# Side-chain replacements in a minibinder against a YciI family protein

The starting design was a helical minibinder of 88 residues, modelled against a helical patch on a YciI family protein from Acaricomes phytoseiuli.

Target sequence: MSFYAVEYSYSPSTAEPRANQRPEHLAWLQEHEKAGNLLASGRYATDSGALLIWKAQDESALRGLLDQDPYAHSQLIHALRIEEWLPTLGPFDSSGSA

Starting binder sequence: NLDAPQSEEEEVEPVLRLREIAREVAAEMGFDVSDPGLFGEIMRRIRRRAEEQGSFRRYVRRVVASGRPEEILREMLEAVRREMEAAQ

All structures and effects reported here came from computational prediction, and none was measured.

Helix 1 of the binder supplied most of the interface. Its V12, V15 and L16 formed a nonpolar ridge against target P23, E24, L26, A27, Q30 and E31, and its E11 rested on target P23. At one end of the ridge, binder E8 formed a salt bridge with target R22. At the other, binder R19 and R23 both paired with target E31. From helix 2, R44 lay against target H73, while R47 touched target Q21 and formed a salt bridge with target E24. Binder F56, in helix 3, also leaned on that glutamate.

## 1. Positions 8 and 47

The first candidate combined E to S at position 8 with R to Q at position 47, and was predicted to be destabilizing for binding. Binder E8 had paired with target R22 and touched target L26, whereas serine contacted only R22, with a hydrogen bond. In helix 2, Q47 hydrogen-bonded to target Q21 but lacked the arginine's salt bridge to target E24.

Exchanging charge pairs for neutral hydrogen bonds plausibly caused the loss, although the share of each replacement was not resolved. The starting design was retained.

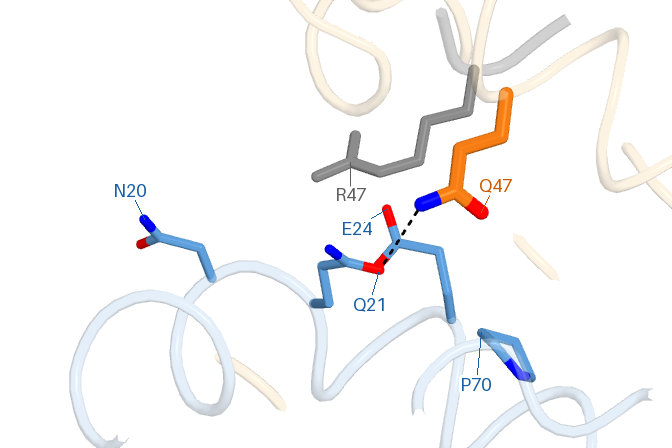
R to Q at binder position 47, with the old side chain in gray, the new one in orange and target N20, Q21, E24 and P70 in blue. Throughout, dashed lines are the polar contacts of just the one model drawn; some don't hold up in repeat predictions, and the text doesn't count them.

## 2. Positions 8 and 23

The candidate with E to V at position 8 and R to F at position 23 was predicted to be a far weaker binder than the best design so far. The original helix 1 residues had formed salt bridges with target R22 and E31, respectively, which neither nonpolar replacement could supply. The candidate could not be placed reliably on the target, so this explanation rested on chemistry alone. Neither replacement was kept.

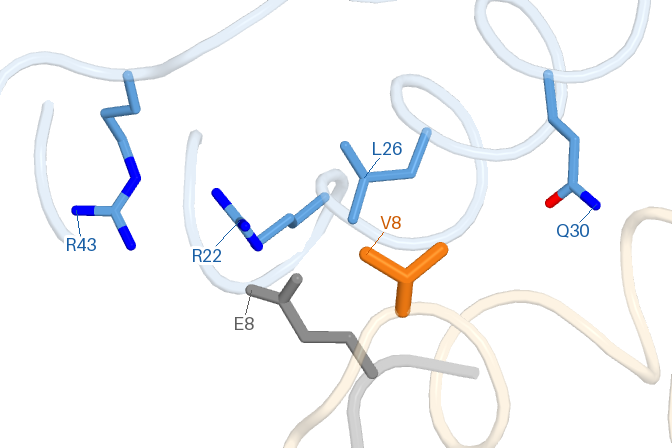
E to V at binder position 8, shown with target R22, L26, Q30 and R43.

## 3. Position 8

When E to Y at position 8 was modelled, the complex with the target was essentially unaffected. Tyrosine gave up the salt bridge with target R22 and the contact with target L26, and instead hydrogen-bonded to target Q30. Either the new bond compensated, or the original contacts had contributed little. The starting design remained the best so far.

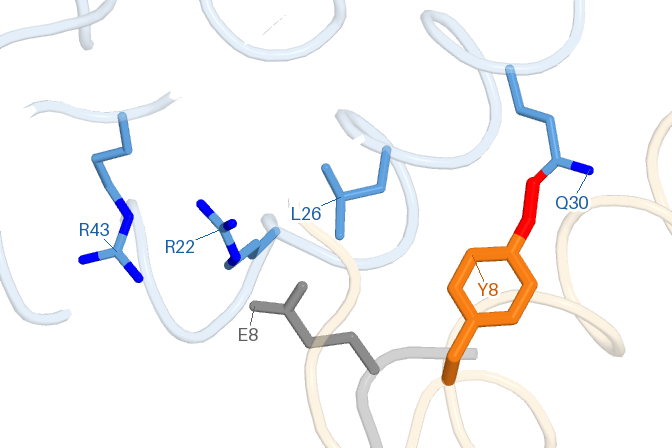
E to Y at binder position 8, shown with target R22, L26, Q30 and R43.

## 4. Positions 19 and 23

After R to Q at position 19 and R to P at position 23, the binder showed a large loss in predicted affinity. Both arginines had reached from helix 1 to target E31, and no dependable binding geometry emerged without them. The replacements removed the positive charges facing that glutamate, and proline, which lacks a backbone amide hydrogen, may also have distorted the helix. The pair was discarded.

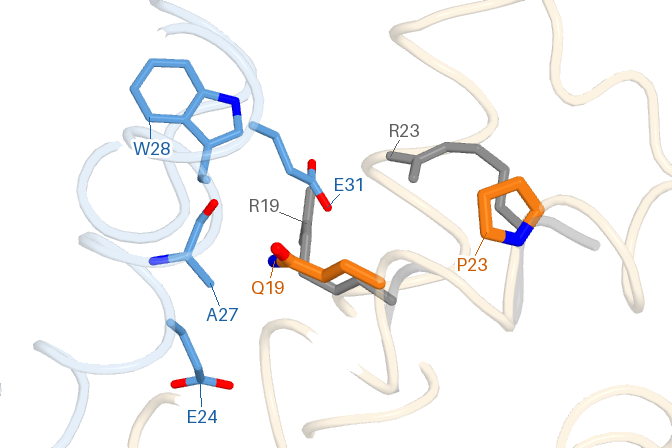
R to Q at binder position 19 and R to P at position 23, overlaid on the earlier design's pose beside target E24, A27, W28 and E31.

## 5. Position 19

The single replacement of R to H at position 19 was computed to be strongly destabilizing for binding. Binder R19 had both lain against target E31 and paired with its charge, and with histidine the binder's placement became uncertain. Histidine is shorter and mostly uncharged at neutral pH, so it probably could not sustain that interaction. Binder R23 was still present and evidently did not suffice. R19 was retained.

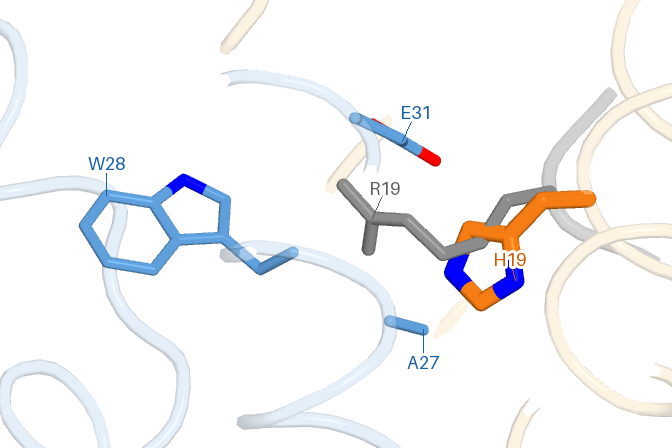
R to H at binder position 19, shown with target A27, W28 and E31.

## 6. Position 40

The candidate carrying G to N at position 40 was a weaker binder in the prediction than the best design so far. This helix 2 glycine had only grazed target Q68 and H73, whereas asparagine formed a hydrogen bond to Q68. The added bond may have been outweighed by the cost of fitting and desolvating a polar side chain where the helix passed close to the target. Glycine stayed.

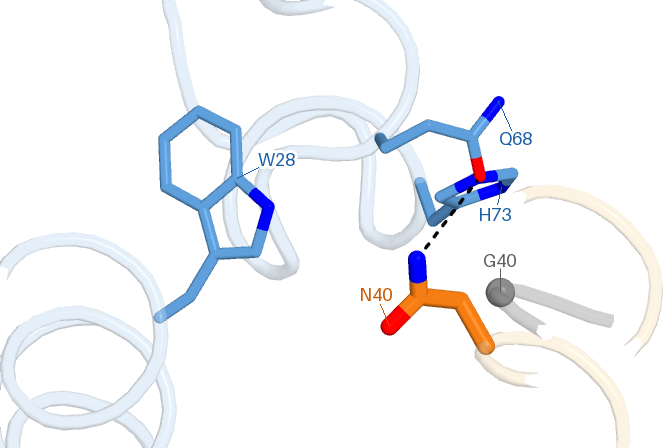
G to N at binder position 40, shown with target W28, Q68 and H73.

## 7. Positions 11 and 23

When E to I at position 11 and R to N at position 23 were modelled together, the complex was greatly destabilized. In helix 1, E11 had rested on target P23 and R23 had paired with target E31. The new arrangement was too uncertain for contacts to be assigned, and the candidate was dropped.

Each candidate lacking binder R23 had now fared much worse, which suggested that its salt bridge mattered. However, each had also carried a second replacement.

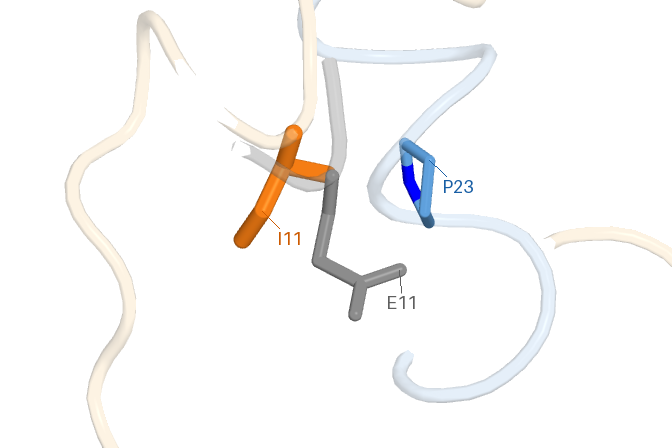
E to I at binder position 11, shown with target P23.

## 8. Position 36

After P to A at position 36, predicted affinity was on a par with that of the best design so far. Alanine, like proline, made only glancing contact with target Q68 from helix 2. Elsewhere, binder E8 gained packing against target R22, without evident benefit. The proline ring appeared dispensable, but the replacement was not carried forward.

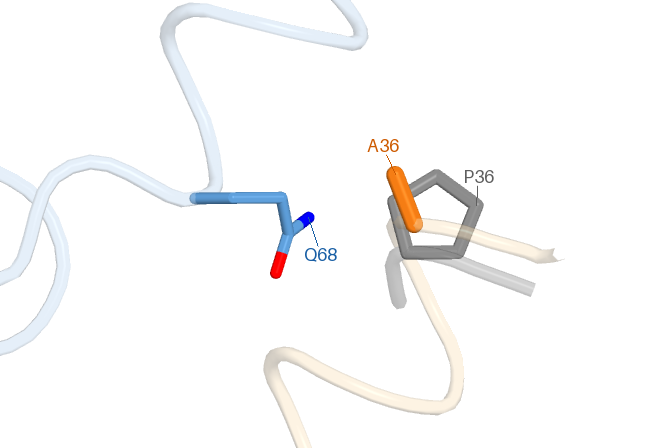
P to A at binder position 36, shown with target Q68.

## 9. Position 36

The replacement of P to Q at position 36 was predicted to be neutral for binding. The longer side chain brushed target H32 and L65 as well as Q68, but engaged none of them firmly. This was consistent with a position at the rim of the interface, where a flexible polar group can remain in solvent. The starting design still stood.

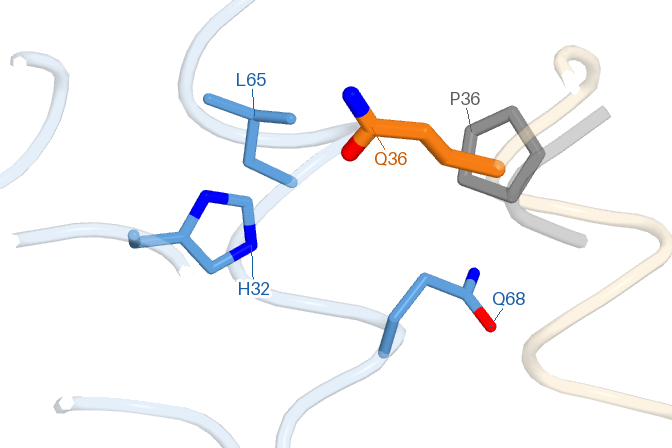
P to Q at binder position 36, shown with target H32, L65 and Q68.

## 10. Position 40

With G to D at position 40, the candidate was expected to bind more weakly than the best design so far. Aspartate pressed against target Q68, where glycine had only skimmed target Q68 and H73. Since the similarly sized but neutral asparagine had also been unfavorable, bulk or burial of a polar group seemed a likelier cause than charge. Glycine was again retained.

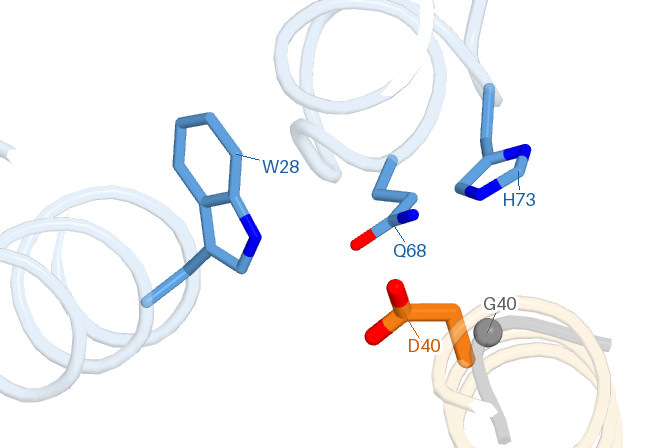
G to D at binder position 40, shown with target W28, Q68 and H73.

## 11. Position 8

Modelling E to Q at position 8 left the complex about as stable as before. Glutamine preserved the size of glutamate without its charge, and the contacts with target R22 and L26 dwindled to a light touch on R22. Together with the tyrosine result, this implied that the salt bridge contributed little. It also pointed, indirectly, to binder positions 47 and 23 as the sources of the losses in candidates 1 and 2. E8 was left in place.

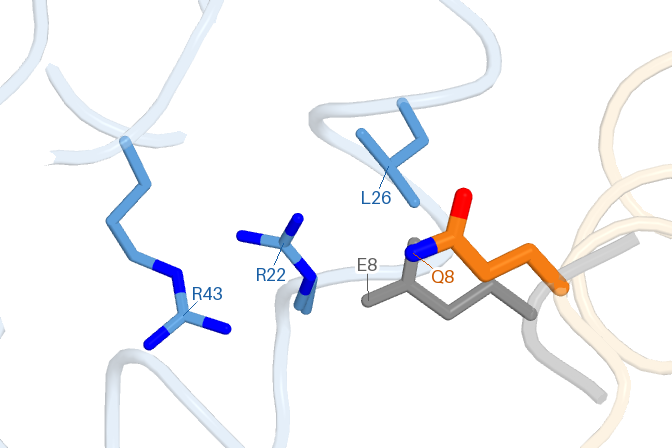
E to Q at binder position 8, shown with target R22, L26 and R43.

## 12. Positions 38 and 65

After L to I at position 38 and A to G at position 65, the binder showed a gain in predicted affinity over the best design so far. Neither position, in helices 2 and 3 respectively, made persistent contact with the target before or after, so the contacts did not explain the gain. A shift in the binder's own helix packing was one possibility. Both replacements were carried forward, with their separate effects unknown.

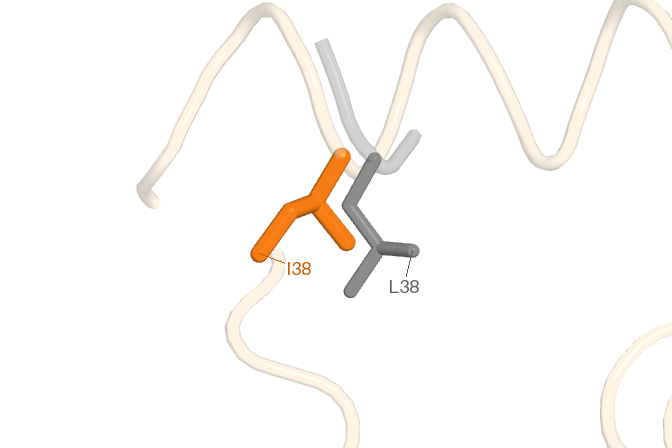
L to I at binder position 38, with no target residue near enough to be drawn.

## 13. Position 56

The replacement of F to M at position 56, made on the updated design, was computed to be stabilizing for binding. Phenylalanine had lain against target E24, whereas methionine scarcely reached it. Next to it in helix 3, R57 gained a hydrogen bond to the backbone of target N20. Exchanging a rigid aromatic ring beside a carboxylate for a flexible chain may have let the helix settle more favorably. This candidate became the best design so far.

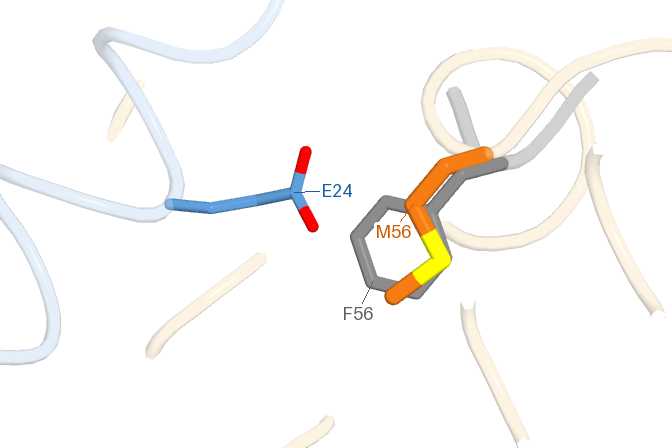
F to M at binder position 56, shown with target E24.

## 14. Position 14

The candidate with P to A at position 14 was predicted to be a stronger binder than the best design so far. Neither residue held a lasting contact with the target, but the position lay in helix 1 between the contacting V12 and V15. Proline interrupts helical hydrogen bonding and alanine favors it, so the replacement probably steadied the main binding helix. It was carried forward.

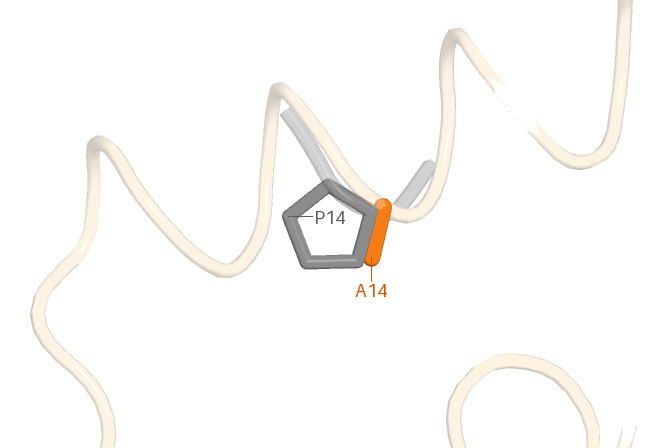
P to A at binder position 14, with no target residue near enough to be drawn.

## 15. Positions 15 and 34

When V to F at position 15 and S to D at position 34 were modelled, the complex was severely destabilized. Binder V15 had fitted against target P23, E24 and A27, and phenylalanine kept only the contacts with E24 and A27. Position 34, in a loop, had no stable target contact in either form.

Elsewhere, binder R44 gained a hydrogen bond to target H73. However, binder P36 lost its packing on target L65, and binder R47 and R57 lost their hydrogen bonds to target Q21 and N20. These scattered changes suggested that the bulky ring had shifted the binder, although an effect of the aspartate could not be excluded. Neither replacement was kept.

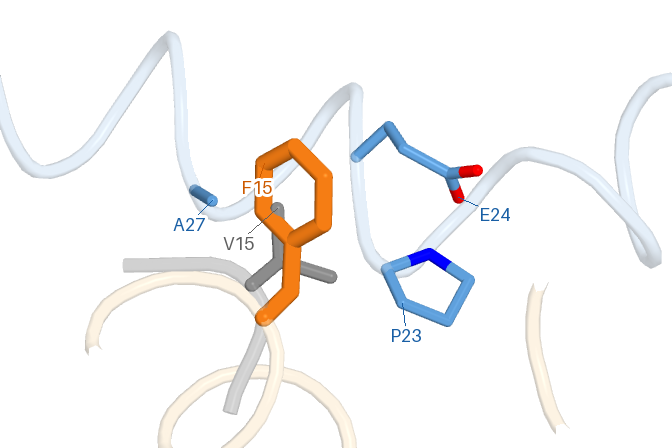
V to F at binder position 15, shown with target P23, E24 and A27.

## 16. Position 11

After E to A at position 11, computed affinity roughly matched that of the best design so far. Alanine still rested on target P23, suggesting that this helix 1 contact did not need the carboxylate. The hydrogen bond from binder R57 to the backbone of target N20 disappeared without clear cost, which cast doubt on it as the source of the gain in candidate 13. The replacement was not adopted.

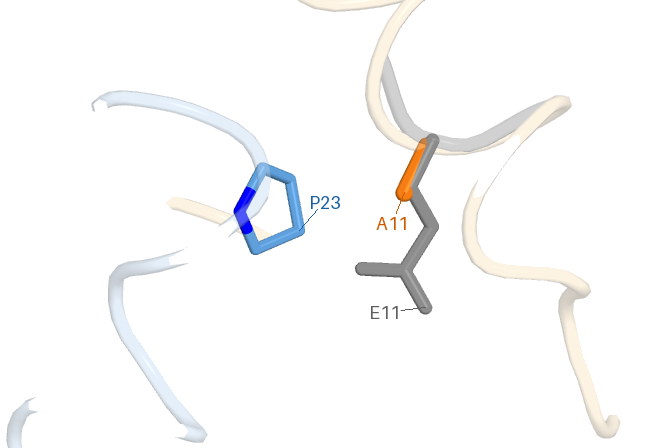
E to A at binder position 11, shown with target P23.

## The final design and the target's preferences

Candidate 14 was the best design overall, with a confidently modelled interface and far better predicted binding than the start. It carried P to A at position 14, L to I at position 38, F to M at position 56 and A to G at position 65.

Final binder sequence: NLDAPQSEEEEVEAVLRLREIAREVAAEMGFDVSDPGIFGEIMRRIRRRAEEQGSMRRYVRRVVGSGRPEEILREMLEAVRREMEAAQ

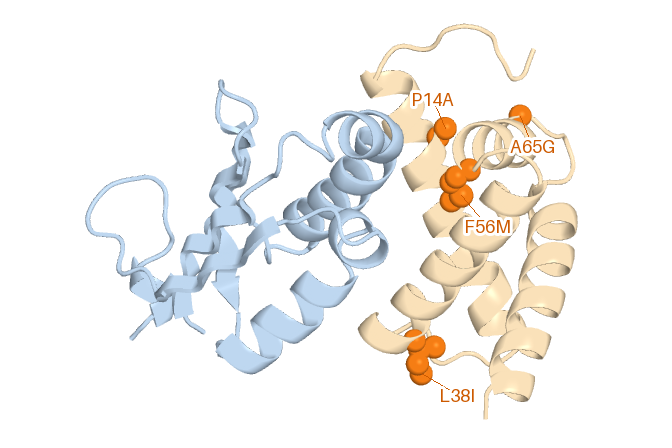
The final complex, with the target in pale blue, the binder in pale orange and the side chains that differ from the start as orange spheres.

The predictions favored a binder whose first helix laid aliphatic side chains, V12, V15 and L16, over the target surface around P23 and A27, with arginines facing the target's glutamates. The evidence was most direct for binder R19 against target E31. Support for binder R23 against target E31, and binder R47 against target E24, came only from paired replacements. Binder positions 8, 11 and 36 tolerated the single replacements tried.

Beyond these contacts, the predictions favored alanine over proline at binder position 14, methionine over phenylalanine at 56, and I38 together with G65. They argued against removing the arginines that faced target E24 and E31, against asparagine or aspartate in place of binder G40 and, less certainly, against a bulky aromatic side chain at binder position 15.